Biochemist: How does a nanobody hold a largely helical surface lined with carboxylates and amides, groups that water already satisfies well? The target is a putative transposase N-terminal domain-containing protein from Haloferacaceae.

The target sequence is: MEMEVIRTVKVKLDVPEQRRDALHQTADQFRYCANQTSEWAWRDSSNEYCVTSKEKAEDALYDRLREETDLTANLVQKGIRRAVEAVKSGVKAWKRGDRTSQPHFDS

The starting nanobody is: QVQLQESGGGLVQAGGSLRLSCAKSGRPVRINAMGWFRQAPGKEREFVAAIRSESGYANYADSVKGRFTILRDKGMNTAYLQMNSLEPEDTAVYYCAASRAYSFNEEKFKFWGQGTQVTVSS

Co-folded model of the target and the binder:
Amino acid sequence: MEMEVIRTVKVKLDVPEQRRDALHQTADQFRYCANQTSEWAWRDSSNEYCVTSKEKAEDALYDRLREETDLTANLVQKGIRRAVEAVKSGVKAWKRGDRTSQPHFDS
Amino acid sequence: QVQLQESGGGLVQAGGSLRLSCAKSGRPVRINAMGWFRQAPGKEREFVAAIRSESGYANYADSVKGRFTILRDKGMNTAYLQMNSLEPEDTAVYYCAASRAYSFNEEKFKFWGQGTQVTVSS
């Protein structure tokens, strides 16, 4: 199963340009954290042994993702957790016999 | 050691165009952002544009928005700055910079080129 996670956040139309730019930057960095986690969890397990533990993913990636982004601690953690949830869903689908691929997080 | 080498600078008439290139070489370090900064004589170095690896999200200084475009290859081994509608005020030494961080924060840019001169005559 090809998993495509679409997260649409509606921002108020009257948001000033500076605040709008900051929201886009934060969202882009959040997606980066989620995608880096998905790549690590999906590939690192080789074929059918994906990493589905939030604790393992946080232990492995939290410090790097904090250093690589301007996100708050909470947002980095949420990005990691979101990606692990998607990987877990992909593993469940694979066990049912569905086609699956690495989760990817778009705007 | 990561090395950045700029090219494409030179003399151009006002209203003209130039494309700067920056090539990364040396150790295969993962680069997640590349950018361009410039410094005119007697002025502080200022941000021009930067681009992130994964999304291709780009940020520009207000003074160049609509005139300059930053591009990169997927491997982050090359970045480009397409400069259109050049003005005499764009005259400066242009520096390429790179960061391991997925961020536009200038202090995270740890790798710098030697710079290339751009001169815009009126």

Structural biologist: It has to repay the cost of displacing that water with hydrogen bonds and close packing. Every structure and binding outcome here is predicted, not measured. Numbering runs sequentially along each chain and follows no antibody scheme.

Biochemist: If the R100Y, A101N, S103N candidate were made, would it lose grip on the target?

Structural biologist: Yes, its predicted grip loosens greatly. In the starting CDR3, R100 grazes target E68, A101 rests against it, and S103 hydrogen-bonds to target D70. The asparagines may crowd this loop, but no reliable pose emerges to show it.

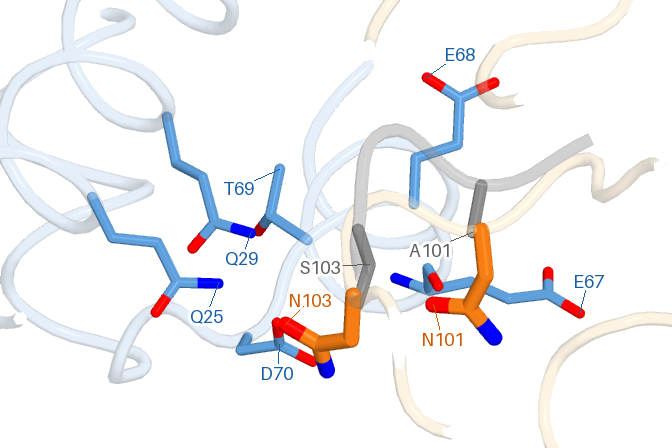
A101N and S103N overlaid on the earlier pose near target E68 and D70, with old side chains gray, new ones orange and target residues blue. The close-ups each come from a single predicted structure, whose polar contacts are dashed; the text goes by what most predictions agree on, which may be fewer bonds.

Biochemist: Suppose R30S, E54F and K108V were present. Would this be a poorer binder?

Structural biologist: Yes, a much poorer one in the model, and differently docked. CDR2's E54 lies against target Y32 and N35, whereas F54 meets target D21, A22 and Q25. Valine cannot reproduce CDR3 K108's salt bridge to target D70, and CDR1's faint touch on target Q36 disappears.

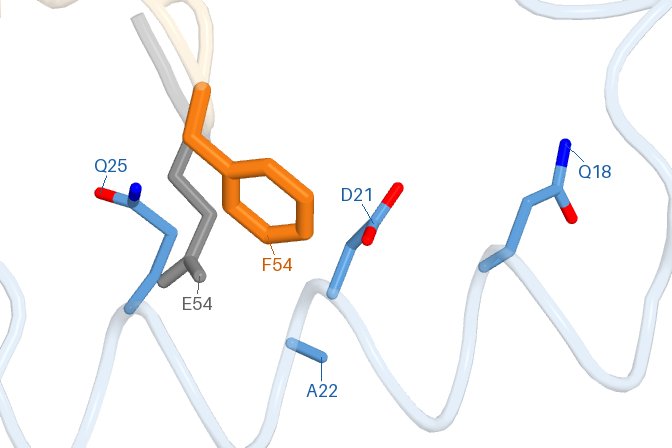
E54F near target D21, A22 and Q25, with the old binder overlaid on the new pose.

Biochemist: Would ordering S55H, Y57T and S103I give me a better binder?

Structural biologist: No, a far worse one is predicted, with no dependable pose. The mutations remove two hydroxyls that bond to target carboxylates, S55 to D28 and S103 to D70, plus the CDR2 ring covering target H24 and D28.

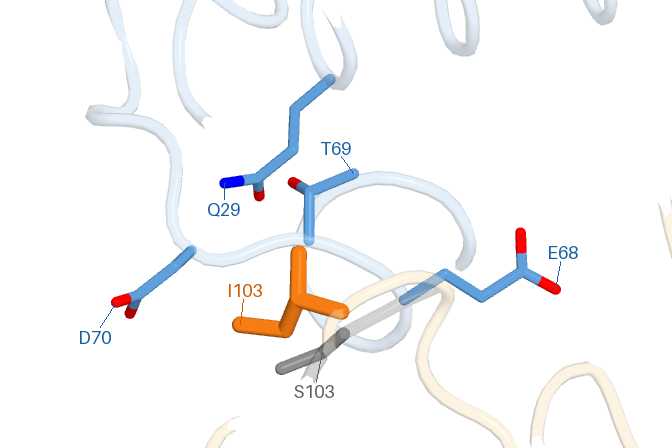
S103I near target E68, T69 and D70.

Biochemist: Do R52Y, Y57L and F104W make it a weaker binder?

Structural biologist: No, a stronger one by prediction, and this becomes the current lead. In CDR2, position 52 trades a salt bridge with target D28 for packing and a hydrogen bond with target Q25, while L57 lies against D28. In CDR3, W104 keeps the contact with Q25 and N105 gains a bond to target D70, though E54 in CDR2 loses its packing. Covering the helix may matter more than that salt bridge.

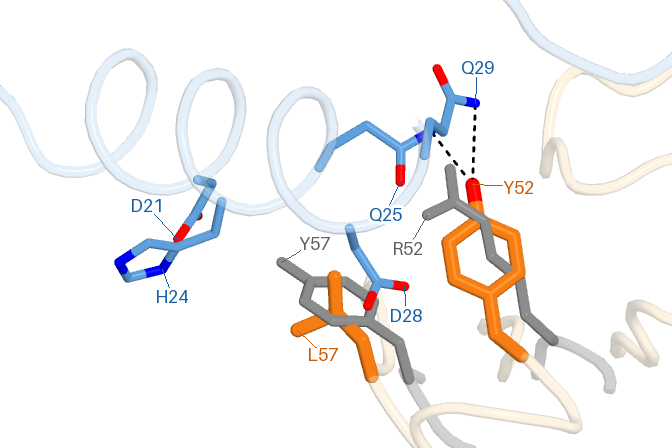
R52Y and Y57L near target H24, Q25 and D28.

Biochemist: Are N32G, Y52F and L57R likely to make the current lead stickier?

Structural biologist: No, likely less sticky. Glycine removes CDR1's hydrogen bond and packing with target Y32, and F52 still covers target Q25 without bonding to it. R57 pairs with target D28 but also approaches target R31, whose like charge may offset the gain.

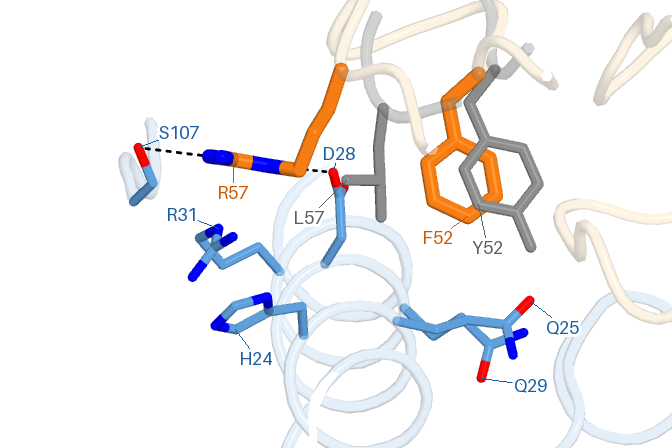
Y52F and L57R near target Q25, D28 and R31.

Biochemist: Is binding preserved, improved or reduced following N32L, E54Y and N105E?

Structural biologist: Reduced, the prediction says. Y54 gains a hydrogen bond to target N35, but L32 only brushes target Y32. E105 replaces a bond to target D70 with a nearby negative charge, which probably repels it.

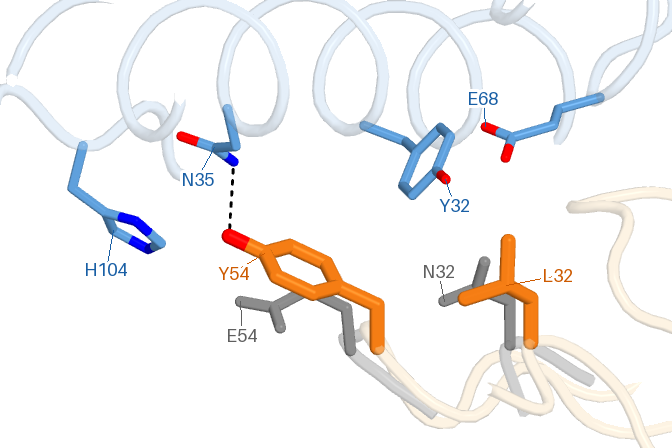
E54Y and N32L near target Y32, N35 and E68.

Biochemist: Would an N32V, Y52S, Y102K candidate lose grip?

Structural biologist: Yes, its modelled grip loosens sharply, leaving no trustworthy pose. In the current lead, CDR3's Y102 hydrogen-bonds to target D28, lies across target D28, Q29 and Y32, and bonds through its backbone to target Q29 and E68. Lysine lacks that flat ring, and the other mutations remove groups bonding to target Y32 and Q25.

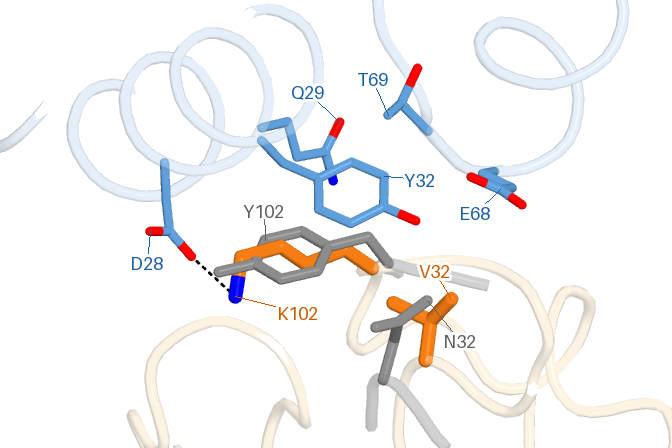
Y102K and N32V near target D28, Q29 and Y32.

Biochemist: Suppose Y52H, Y102F and S103M were present. Would it bind more poorly?

Structural biologist: Yes, far more poorly, by prediction, and its placement is uncertain. F102 retains the ring, but the hydroxyls bonding to target Q25, D28 and D70 all go together, so their contributions cannot be separated.

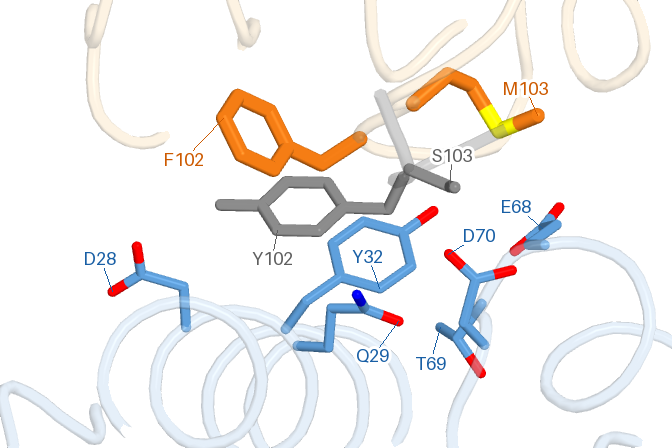
Y102F and S103M near target D28, Y32 and D70.

Biochemist: Would ordering R30G, Y102K and W104F get me something better?

Structural biologist: No, a much worse binder is expected, without a credible pose. The current lead's R30 forms a salt bridge with target E39, which glycine cannot do. The ring beside target Q25 shrinks, and Y102 is again missing.

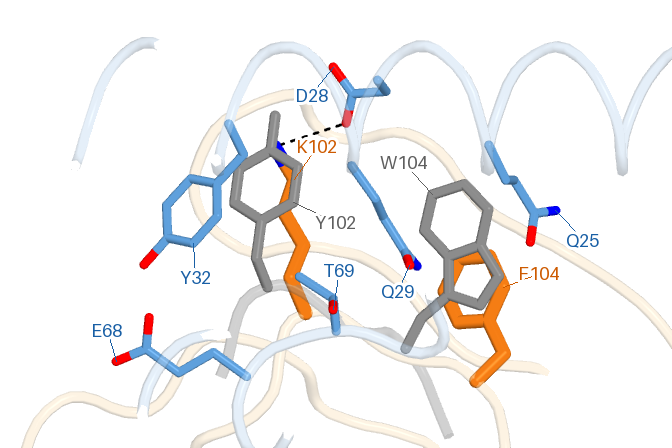
Y102K and W104F near target Q25, D28 and Y32.

Biochemist: Do N32G, Y52D and S103G weaken binding?

Structural biologist: Yes, greatly in the model, which finds no convincing pose. The glycines strip away side chains bonding to target Y32 and D70, and aspartate would bring negative charge near target D28.

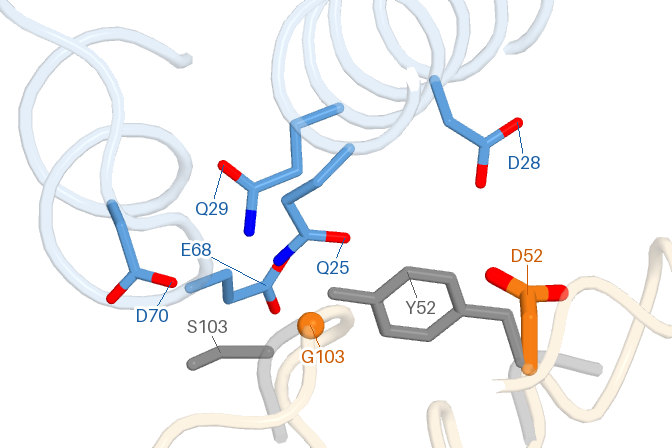
Y52D and S103G overlaid on the earlier pose near target Q25, D28 and D70.

Biochemist: Are R30H, S55R and S103F likely to make it stickier?

Structural biologist: No, likely far less sticky, with no reliable docking. The salt bridge to target E39 is given up, and bulky groups replace the serines bonding to target D28 and D70. Arginine suits an acid in charge, but may not fit here.

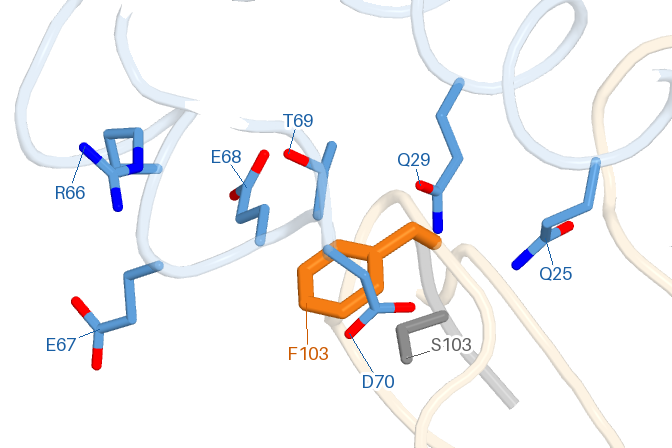
S103F overlaid on the earlier pose near target E68, T69 and D70.

Biochemist: Do Y52I, A101F and W104F preserve, improve or reduce binding?

Structural biologist: They reduce predicted binding greatly. I52 makes no lasting contact, and F104 only skims target Q25. F101 spreads over target E68, T69 and D70, while S103 and N105 both lose their bonds to D70, so the added bulk may displace them.

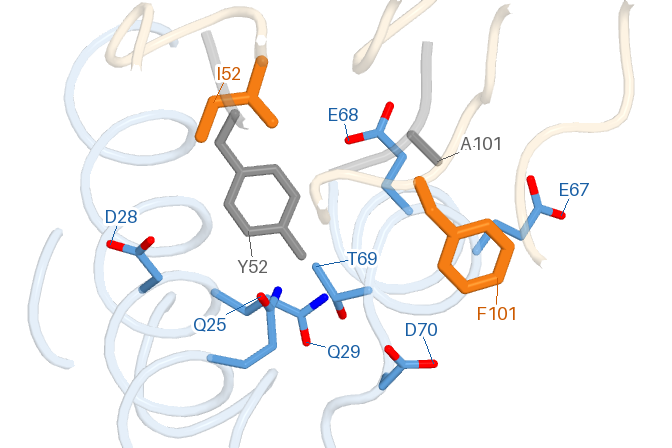
A101F and Y52I near target Q25, E68 and D70.

Biochemist: If N32G, Y102I and S103D were made, would the grip slip?

Structural biologist: Yes, predicted grip falls steeply, and no pose is dependable. Side-chain bonds to target Y32 and D28 are forfeited, and D103 would face target D70, acid against acid.

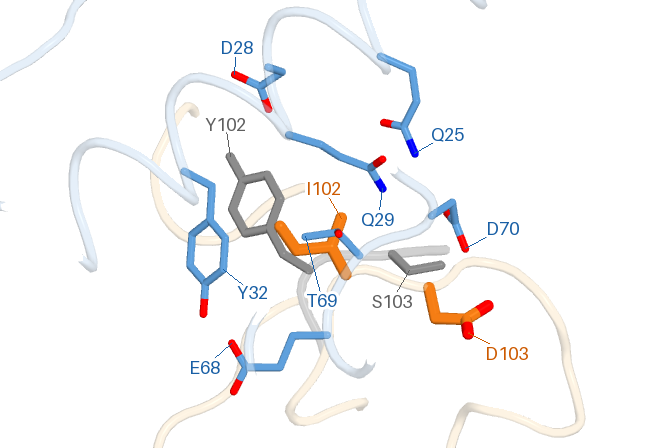
Y102I and S103D overlaid on the earlier pose near target D28, Y32 and D70.

Biochemist: Suppose it carried Y52N, A101S and S103K. Would it be a poorer binder?

Structural biologist: Yes, much poorer in the prediction, with its placement unresolved. The ring on target Q25 goes, and the methyl against target E68 turns polar. Lysine could in principle pair with target D70, but may be too long for serine's spot.

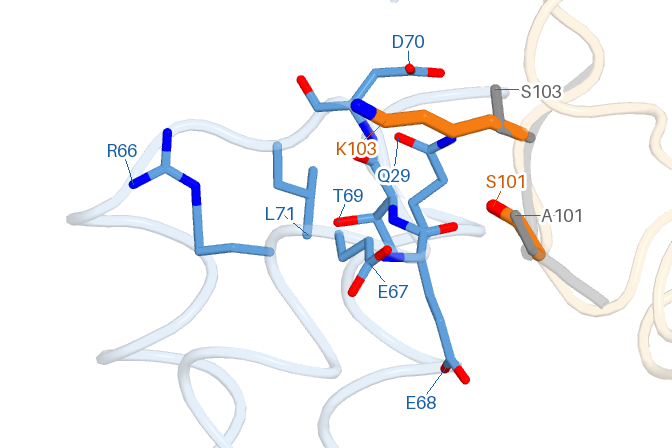
S103K and A101S overlaid on the earlier pose near target E68 and D70.

Biochemist: Would I get a better binder by ordering Y52F, E54A and Y102R?

Structural biologist: No, a far worse one is predicted, lacking a credible pose. E54 only grazes target H104, and F52 docks in an earlier candidate. Suspicion therefore falls on losing Y102's fit against target D28, Q29 and Y32.

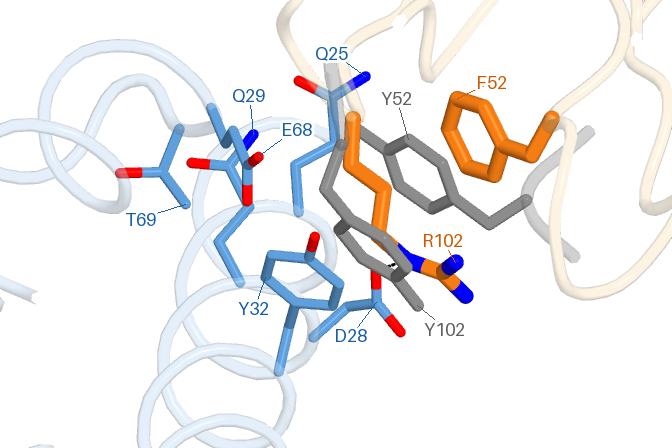
Y102R and Y52F near target Q25, D28 and Y32.

Biochemist: Do R30N, A101P and K108R make it weaker?

Structural biologist: Yes, much weaker as modelled. R108 adds salt bridges to target E67 and D70, and P101 still meets target E68. However, CDR1 loses its hold on target E39 and Y32, and Y52 no longer lies against target Q25. Those losses may outweigh the new charge pairs.

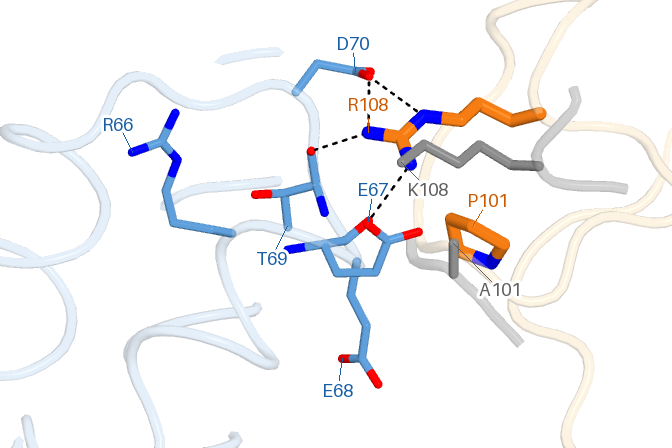
K108R and A101P near target E67, E68 and D70.

Biochemist: Is stickier binding likely with Y52F, L57M and A101L?

Structural biologist: No, it is likely less sticky. F52 covers target Q25 and D28, M57 reaches target H24, and L101 stays against target E68. Yet N32 loses its packing on target Y32, and K108 its bond to target E67's backbone. Leucine may nudge CDR3 aside, though that is only an inference.

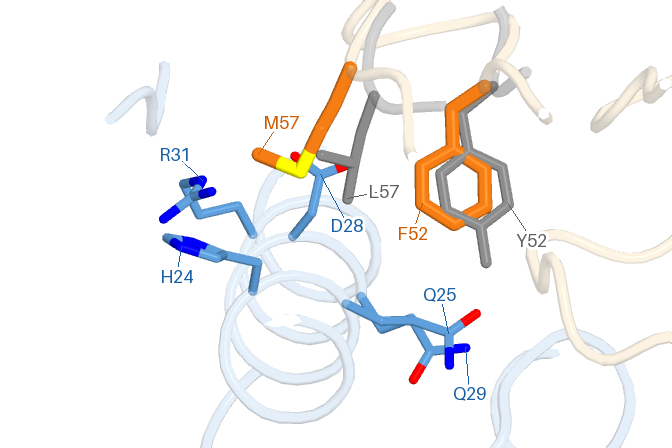
Y52F and L57M near target H24, Q25 and D28.

Biochemist: Following Y52F, R100K and W104F, is binding preserved, improved or reduced?

Structural biologist: Improved, by prediction, so this becomes the current lead. F52 stays against target Q25 without the hydrogen bond, K100 makes no lasting contact, and F104 just brushes target Q25 and D70. N32 loses its packing on target Y32, while framework K65 gains a salt bridge to target E17. That bridge also appears in poorer candidates, so the contacts do not really explain the gain.

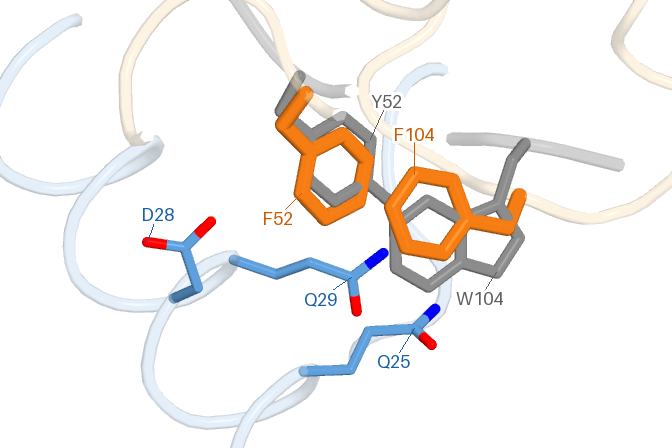
Y52F and W104F near target Q25, D28 and Q29.

Biochemist: Which design comes out best overall?

Structural biologist: That last candidate, which has a confidently modelled interface and is predicted to bind far better than the start. Its net mutations are R52F, Y57L and R100K, since position 104 returns to phenylalanine.

Its sequence is: QVQLQESGGGLVQAGGSLRLSCAKSGRPVRINAMGWFRQAPGKEREFVAAIFSESGLANYADSVKGRFTILRDKGMNTAYLQMNSLEPEDTAVYYCAASKAYSFNEEKFKFWGQGTQVTVSS

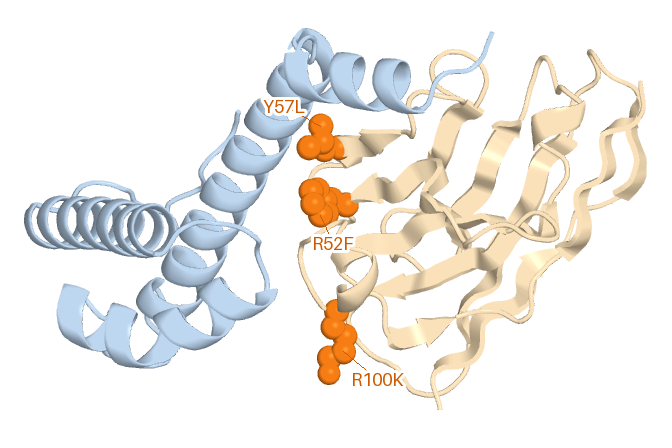
The final complex, with the target pale blue, the binder pale orange and side chains that differ from the start as orange spheres.

Biochemist: So what does this target want from a binder?

Structural biologist: The predictions favor tyrosine at binder position 102, lying across target D28, Q29 and Y32, flanked by small A101 against target E68 and S103 bonding to target D70. Every candidate altering these fares worse, although always alongside other mutations.

They also favor an uncharged six-membered ring at 52 and leucine at 57 to cover target Q25 and D28. Compact hydrogen-bonding side chains complete the fit, with N32 on target Y32, S55 on target D28 and N105 on target D70. At the edges, K65 pairs with target E17 and D21, and K108 bonds to target E67's backbone.

They disfavor bulk at 101 or 103, acids facing target D28 or D70, and swapping Y102 for a positive charge merely because the surface is acidic.